# A nanobody against a Streptomyces anti-sigma factor antagonist

The target is an anti-sigma factor antagonist from Streptomyces, possibly a single domain of the full protein. The site lies across neighbouring helices and their adjoining loops, where nonpolar side chains sit among polar and charged ones.

Target sequence: MTHSQTLALTVGYPARSIAVLTVVGEIDVESVPVLRTRALGLIRQGRPHLVLDMAAVEFCDSAGLNAMITILRYAKDRHGSLSLAALSPQVARLLDVTGVGDLIPVLPTTAEVLTRITTTPGDAPEEAELL

Starting nanobody (VHH) sequence: QVQLVESGGGLVQPGGSLRLSCAASGFNFSSNIMTWVRQAPGKGPEWIAVIGNDVTFDRTDSTKGRFTISRDNAKNTLYLQMTSLKPEDTALYYCAKLNYGPDLSLYRGPGTQVTVSS

Co-folded model of the target and the binder:
């Protein structure tokens, strides 16, 4: 009963075209709508480069992967990106066994993801300097 | 119980086409991502494409542009349309879903053989 299935989301804006969505909790069929709605909203509102900080996520299921694939496509359609930071071993293995890890960049920390986004030639977002 | 049964494989000449099907049962098909994996003789498994809610991603190597993954959620069926087949596409083809438990893994069917030969 007290095990939270509620996802807590916090947003940071390190640059004009980048949002960092810090995710706390479990990503499953019950919480995915909250994650998907917030992520797609950020992209639609002018943040096409989205980073999910997943340091506080220990569980993700097929519904969570489905959501990440949807978010990735939505971002790519708007010339943006989806990146993941700080995956737990369980979530990292999920991406590995499914092949999704070949689609979505993953780095150990949000800082490293932001560095990659802002320094990659030809893919750097407009106004790439971190705030 | 989860079942995945592949079909549509066979012998085909280079340049030919095949459509593979995967009949799924025993789980909520529409809420699961699905993938096609192949294994050629003497090689490890190779994922080919993944599909979620009708959003697809495929590998960017030798199969891109030739293979199309799709699904019909009303029929609980996954498809792989293959065109411009080459001898190096010869493999056993499996559909797969995630198998959640203590050890995260893929649940796959028995596979269907595709042989591309003159």
């Amino acid at each position: 009963m007290t095990h939270s299935q509620t996802l807590a989301l916090t947003v940071g804006y390190p640059a004009r075209s980048i949002a960092v969505l810090t995710v706390v909790g479990e990503i499953d069929v019950e919480s995915v709508p909250v994650l998907r709605t917030r992520a797609l909203g950020l992209i639609r509102q002018g943040r096409p480069h989205l980073v999910l900080d997943m340091a506080a996520v220990e569980f993700c299921d097929s519904a969570g992967l489905n959501a990440m694939i949807t978010i990735l496509r939505y971002a790519k359609d708007r010339h943006g990106s989806l990146s993941l930071a700080a995956l737990s071993p369980q979530v990292a293995r999920l991406l590995d066994v499914t092949g999704v890890g070949d689609l979505i960049p993953v780095l150990p920390t949000t800082a490293e993801v932001l560095t990659r986004i802002t320094t990659t030639p030809g893919d750097a977002p407009e106004e790439a300097e971190l705030l | 119980q989860v079942q995945l049964v592949e079909s549509g494989g066979g012998l085909v000449q280079p340049g030919g086409s095949l459509r593979l099907s995967c009949a799924a049962s025993g789980f909520n098909f529409s809420s699961n991502i699905m993938t096609w994996v192949r294994q050629a003789p003497g090689k490890g498994p190779e994922w080919i494409a993944v599909i979620g809610n009708d959003v697809t991603f495929d590998r960017t190597d030798s199969t891109k542009g030739r293979f199309t993954i799709s699904r019909d959620n009303a029929k609980n069926t996954l498809y792989l349309q293959m065109t411009s087949l080459k001898p190096e596409d010869t493999a056993l083809y499996y559909c797969a879903k995630l198998n959640y438990g203590p050890d995260l893994s893929l649940y796959r069917g028995p596979g269907t053989q595709v042989t591309v030969s003159s």

All structures and effects on binding described here are computed estimates, and none has been measured. Every substitution is in the binder, and each variant is built on and compared with the best design so far, called the reference.

## CDR2 and the neighbouring loops

True or false: with Gly52Val + Asn53Gly + Phe57Arg, the binder is predicted to bind less well than the starting design. False; it is predicted to bind better, and becomes the reference.

In CDR2, Gly52 only grazes target Asn66, whereas Val52 rests against target Leu65 and Thr98. Gly53 gives up a backbone hydrogen bond to target Asn66. Phe57 lies against target Ile69, Leu72, Arg73 and Leu103; Arg57 keeps Leu103, meets Thr98, hydrogen-bonds to the Gly99 backbone and forms a salt bridge with Asp102. Added nonpolar contact and charge pairing may both help, but the whole pose shifts and no single substitution can take the credit.

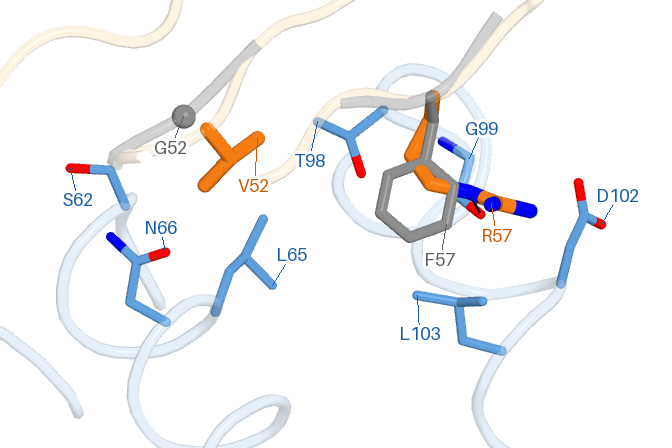
Phe57Arg and Gly52Val near target Leu65, Thr98 and Asp102, with the old binder laid onto the new pose, old side chains gray, new ones orange and target residues blue. In every panel, a dashed line is a polar contact in that particular model; a bond that most other predictions lack is treated as absent in the text.

Where does Asp54Asn + Arg59His + Leu104Lys stand relative to the reference? Far behind it in predicted binding.

The variant has no reliable modelled placement, so only the reference offers clues. There, binder Arg59 hydrogen-bonds to the backbone of target Asp96 and Val97 and pairs with Asp102, which a shorter, mostly neutral histidine probably cannot match. In CDR3, lysine brings positive charge to where Leu104 meets target Arg93 and Leu94. Binder Asp54 has little contact to lose.

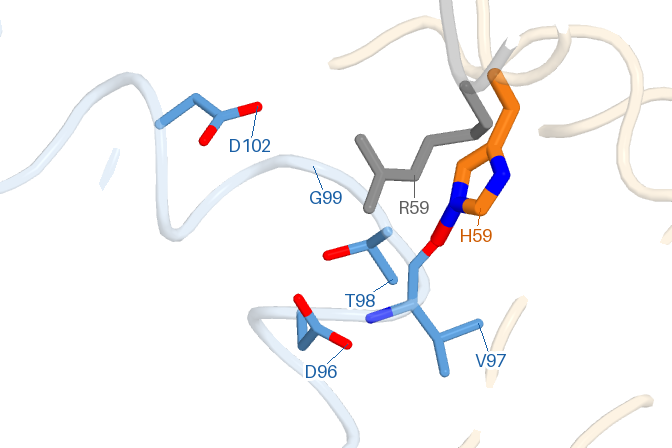
Arg59His beside target Asp96, Val97 and Asp102.

Does Ser31Glu + Val50His + Gly53Thr + Tyr100Leu weaken or strengthen the predicted association? It weakens it greatly.

No dependable complex emerges. In the reference, binder Ser31 and Tyr100 hydrogen-bond with target Ser62, and Tyr100 also covers target Phe59, Asp61 and Leu94. Binder Val50 sits against target Thr98, where histidine may be too bulky, although these effects cannot be separated.

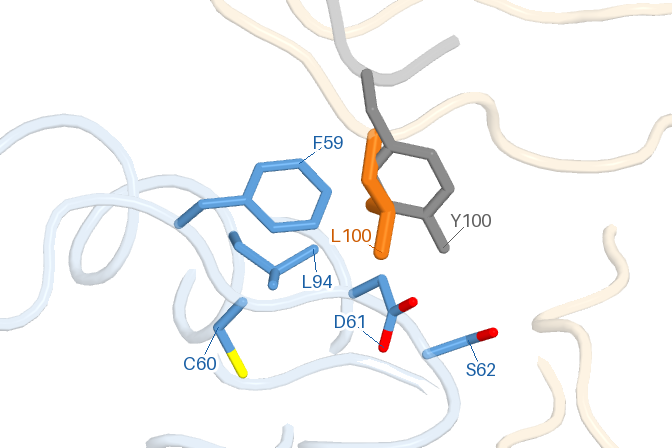
Tyr100Leu beside target Phe59, Asp61, Ser62 and Leu94.

Is Arg57Met + Arg59Asn an improvement over the reference? No, it is predicted to be a large step backward.

Both binder arginines form salt bridges with target Asp102, and both replacements are neutral. Leaving that carboxylate without these partners may explain why the binder finds no settled position.

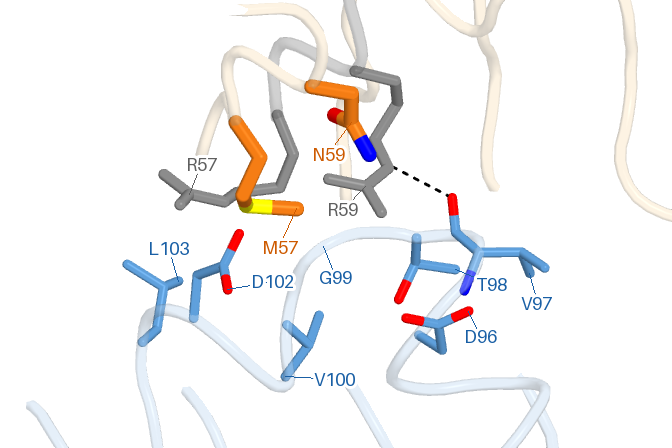
Arg57Met and Arg59Asn near target Thr98, Gly99 and Asp102.

True or false: with Asp54Pro + Arg57Tyr + Tyr100His + Pro102Arg, the binder is expected to bind less well than the reference. True, and by a wide margin.

Its placement is unresolved. Tyrosine cannot keep the salt bridge from binder Arg57 to target Asp102, and histidine may fall short of the target Ser62 backbone that binder Tyr100 reaches. Binder Asp54 and Pro102 hardly contact the target, but adding or removing proline could reshape their loops.

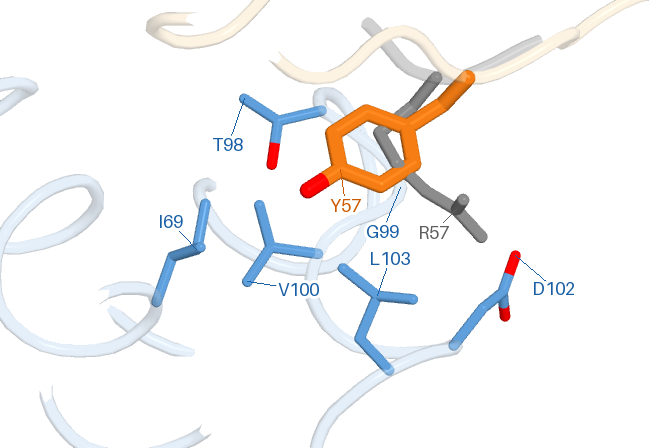
Arg57Tyr near target Gly99, Asp102 and Leu103.

## The centre and rim of the site

Where does Val52Ile + Asp103Trp stand against the reference in predicted binding? Behind it.

Binder Ile52 meets target Leu65 and Thr98 just as valine does. Binder Asp103 only brushes target Arg93, and tryptophan finds no lasting contact. These small differences do not explain the decline.

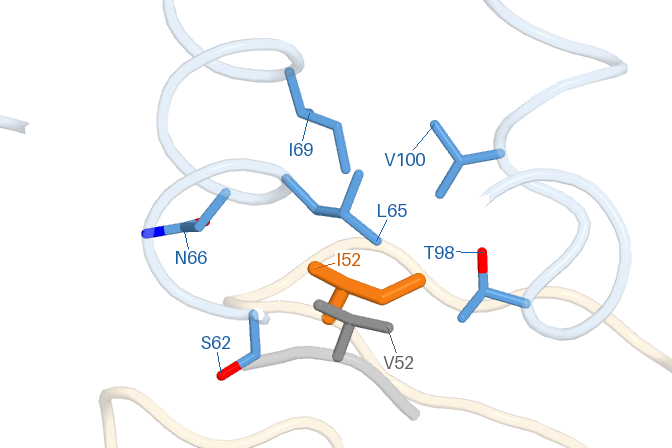
Val52Ile beside target Leu65 and Thr98.

Does Arg57Lys + Arg59Thr + Asp103Tyr + Leu104Thr weaken or strengthen the modelled association? It weakens it sharply.

No trustworthy pose is found. Lysine preserves the charge at binder position 57, but Thr59 lacks arginine's charge and reach toward target Asp102. Binder Thr104 offers less nonpolar surface to target Arg93 and Leu94, while Tyr103 removes a negative charge near that arginine. Any of these could contribute.

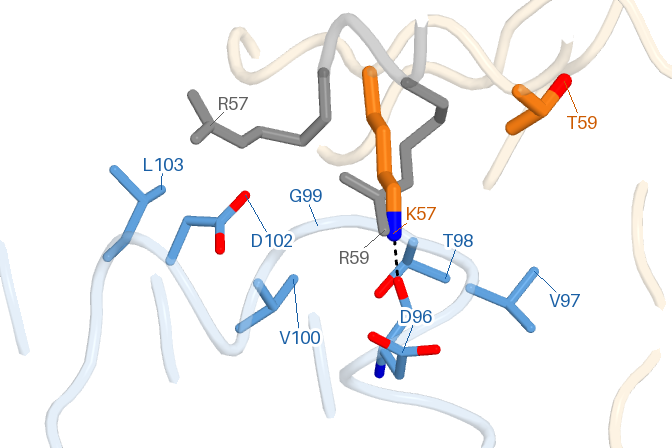
Arg57Lys and Arg59Thr near target Asp96, Val97, Gly99 and Asp102.

Is Ser31Leu + Gly53Tyr an improvement in predicted binding? No, it is about on par, and the reference stays.

Binder residue 31, in CDR1, bonds to target Ser62 through its backbone, and leucine keeps that bond. Binder Tyr53, like glycine, merely skims target Asn66. There seems to be room for both larger side chains, but neither adds a contact.

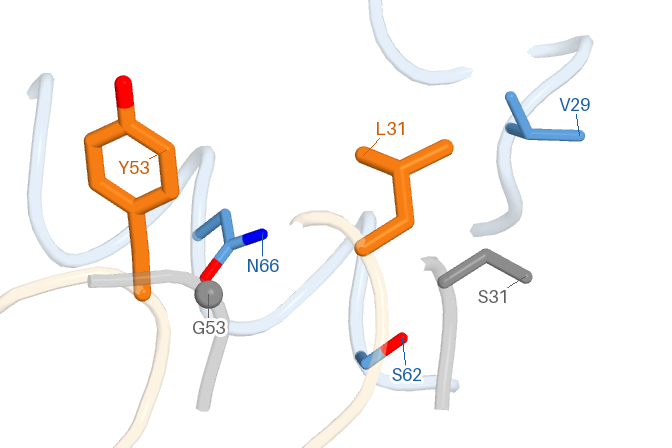
Ser31Leu and Gly53Tyr near target Val29, Ser62 and Asn66.

True or false: with Val50Arg + Gly53Thr, predicted binding falls short of the reference. True; it falls far short.

The binder can no longer be placed reliably. Since its position 53 has just accommodated tyrosine, suspicion falls mainly on the long, charged arginine replacing compact Val50 against target Thr98. Still, branched threonine could strain the loop in a way tyrosine does not.

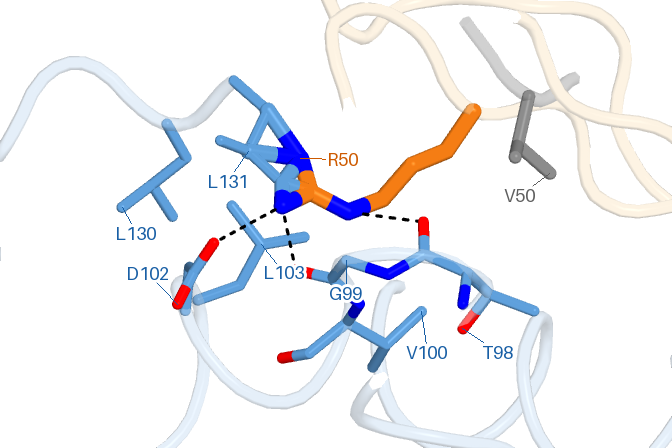
Val50Arg near target Thr98, Gly99 and Asp102.

## Around the target's Gly99 and Asp61 loops

Where does Arg57Phe + Tyr100Pro stand relative to the reference? Ahead in predicted binding, so both substitutions are carried forward.

Binder Phe57 gives up arginine's salt bridge and hydrogen bond, but adds target Ile69 and Val100 to its contacts with Thr98, Gly99 and Leu103. An aromatic ring plausibly suits this largely nonpolar patch, especially while binder Arg59 still pairs with target Asp102. Binder Pro100 retains only tyrosine's contact with target Asp61, though it might usefully stiffen CDR3. Either substitution could account for the gain.

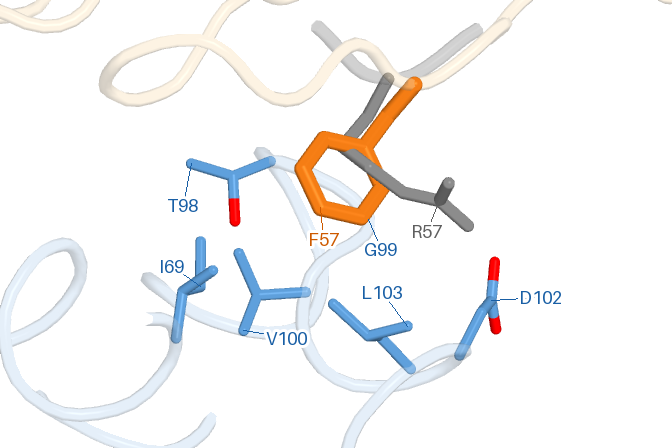
Arg57Phe among target Ile69, Thr98, Gly99, Val100 and Leu103.

Does Val50Leu + Arg59Phe weaken or strengthen the computed association? It weakens it severely.

No convincing arrangement is found. Phenylalanine cannot reproduce the bonds from binder Arg59 to target Asp102 and the Asp96 and Val97 backbone. Leucine at binder position 50 may also crowd target Thr98.

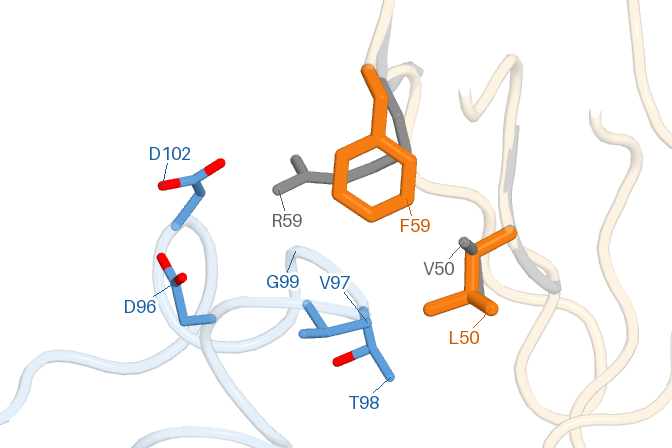
Arg59Phe and Val50Leu, laid onto the earlier design's pose, near target Asp96, Val97, Thr98 and Asp102.

## The flanks at target Arg73 and Arg93

Is Gly53Ala + Asp54Pro + Gly101Arg an improvement over the reference? No, predicted binding takes a step backward.

Binder Arg101 gains a salt bridge to target Glu26 and leans on target Phe59, which glycine scarcely reaches. However, proline removes the salt bridge that binder Asp54 makes with target Arg73 in this reference, and binder Val52 loses target Leu65. Ala53 stays marginal at target Asn66. The losses apparently outweigh the gains.

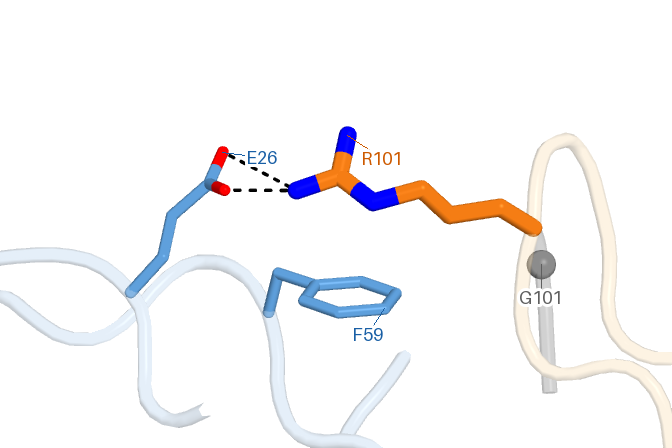
Gly101Arg with target Glu26 and Phe59.

True or false: with Asp54Asn + Leu104Pro, the binder is predicted to hold the target less well than the reference. True, it is expected to bind more weakly.

Neutral Asn54 loses the salt bridge to target Arg73. Binder Pro104 still meets target Arg93 and Leu94 but, unlike leucine, misses Val97. Either loss could be responsible.

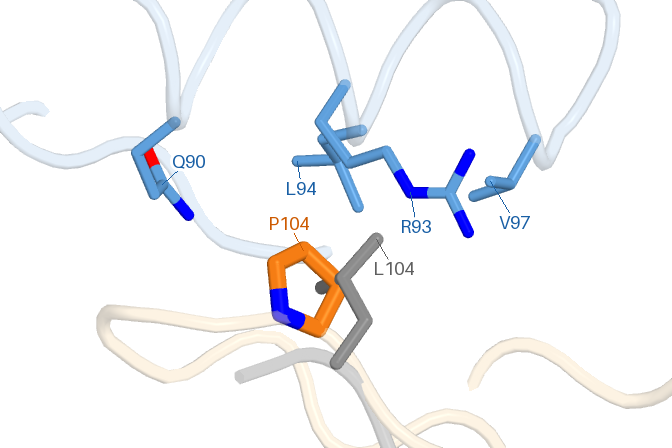
Leu104Pro beside target Arg93, Leu94 and Val97.

Where does Phe57Ser + Arg59Ile + Pro100Tyr + Asp103Tyr stand in predicted binding? Far behind the reference.

Its docking is uncertain. Serine removes the ring lying against target Ile69, Val100 and Leu103, and isoleucine cannot pair with target Asp102. These seem likelier causes than the CDR3 changes, since earlier references carry Tyr100 and binder Asp103 makes little contact.

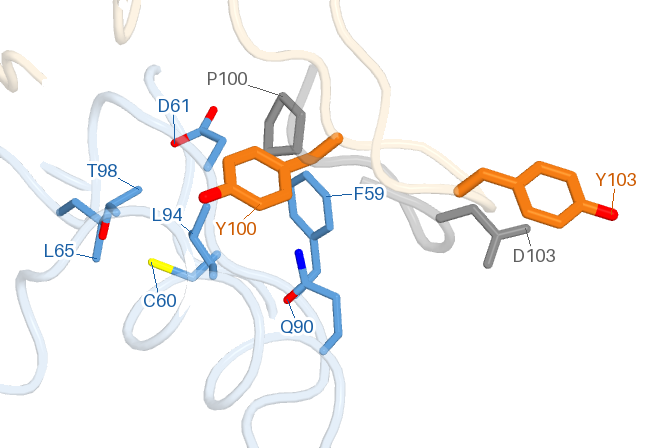
Pro100Tyr and Asp103Tyr, laid onto the earlier design's pose, near target Phe59, Asp61, Gln90 and Leu94.

## Along the target's helices

Does Asn28Thr + Ser31Asp + Gly53Arg + Pro100Val weaken or strengthen the predicted association? It strengthens it, and this variant becomes the reference.

Where glycine offers almost nothing, binder Arg53 lies along target Asn66 and Ile69, with a backbone hydrogen bond to Asn66 and a hydrogen bond to Thr70, despite the like charge of target Arg73 nearby. Binder Val100 keeps target Asp61 and adds Phe59, and binder Val52 gains target Val100. Binder position 28 has no steady contact and 31 remains peripheral, so the gain plausibly comes from 53 and 100, though neither is tested alone.

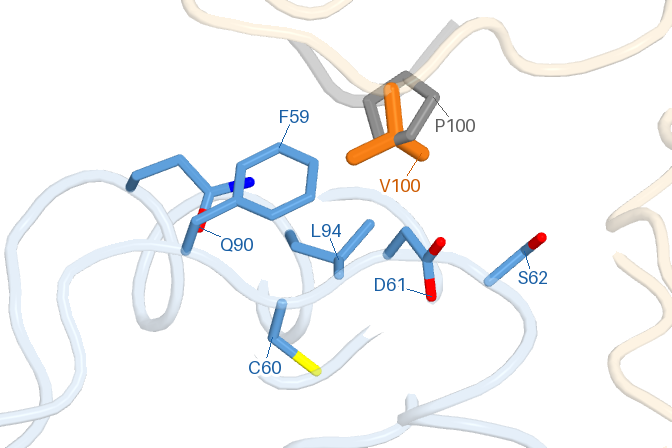
Pro100Val beside target Phe59 and Asp61.

Is Asp31Tyr + Val55Asp an improvement over the reference? No, it is a step backward in modelled binding.

Binder Tyr31 gains contact with target Val29 and a backbone hydrogen bond to Asn66. Binder Asp55 stays against target Ile69 and pairs with Arg73, but binder Asp54 loses its own bridge to that arginine. The salt bridge thus only moves, while a carboxylate replaces valine against a nonpolar side chain, probably a poor trade.

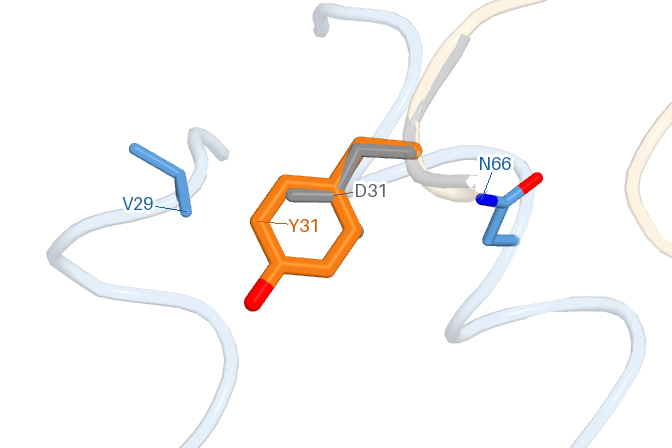
Asp31Tyr with target Val29 and Asn66.

True or false: with Ile33Leu + Arg59Thr + Leu104Phe, the binder is predicted to bind less well than the reference. True, much less well.

No clear binding mode remains. Threonine probably forfeits the polar network of binder Arg59. The other changes stay hydrophobic but alter shape, where binder Ile33 fits against target Ser62, Leu65 and Thr98, and binder Leu104 against target Arg93, Leu94 and Val97.

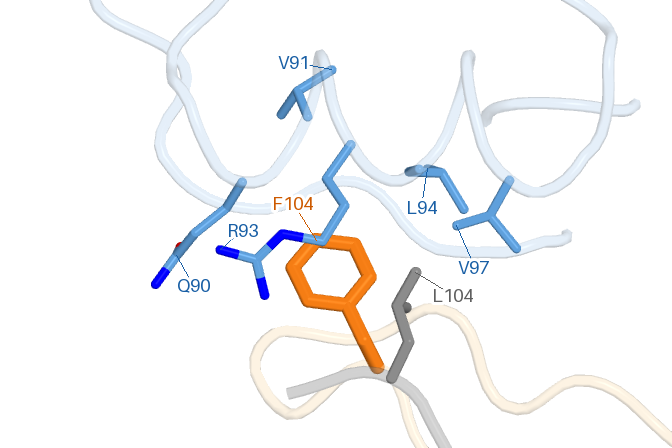
Leu104Phe beside target Arg93, Leu94 and Val97.

## The whole interface

The best design overall is the start with Asn28Thr + Ser31Asp + Gly52Val + Asn53Arg + Tyr100Val, and it is predicted to bind far better than the start, with a confidently modelled interface.

Final sequence: QVQLVESGGGLVQPGGSLRLSCAASGFTFSDNIMTWVRQAPGKGPEWIAVIVRDVTFDRTDSTKGRFTISRDNAKNTLYLQMTSLKPEDTALYYCAKLNVGPDLSLYRGPGTQVTVSS

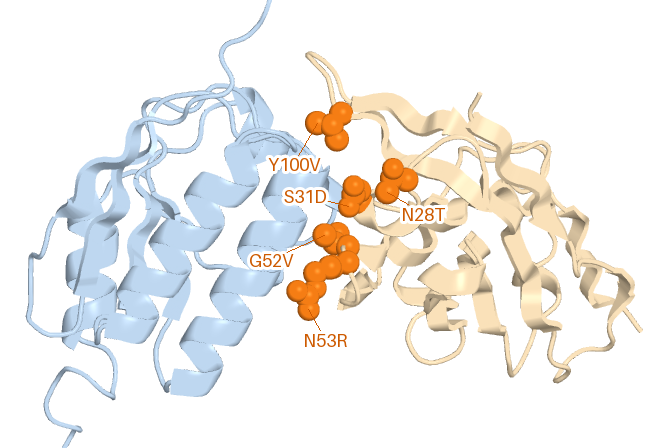
The final complex, with the target pale blue, the binder pale orange and side chains that differ from the start as orange spheres.

The predictions favor a nonpolar centre on the binder: Ile33, Val50 and Val52 over the target's Leu65 and Thr98 region, Val55 on target Ile69, Phe57 on target Val100 and Leu103, and framework Trp47 with Leu104 around target Val97. At binder position 100, a compact valine appears sufficient against target Phe59 and Asp61.

Around that centre they favor matched polar partners: binder Arg59 for target Asp102 and the nearby backbone, Asp54 for target Arg73, and Arg53 reaching target Asn66 and Thr70. Binder position 31 appears more tolerant.

The predictions argue most consistently against replacing binder Arg59 or enlarging Val50, since every such variant fares far worse, although always alongside other substitutions. With the same caveat, they favor keeping leucine at binder position 104, preserving the Asp54 salt bridge, and avoiding new rim contacts that come at the cost of existing ones.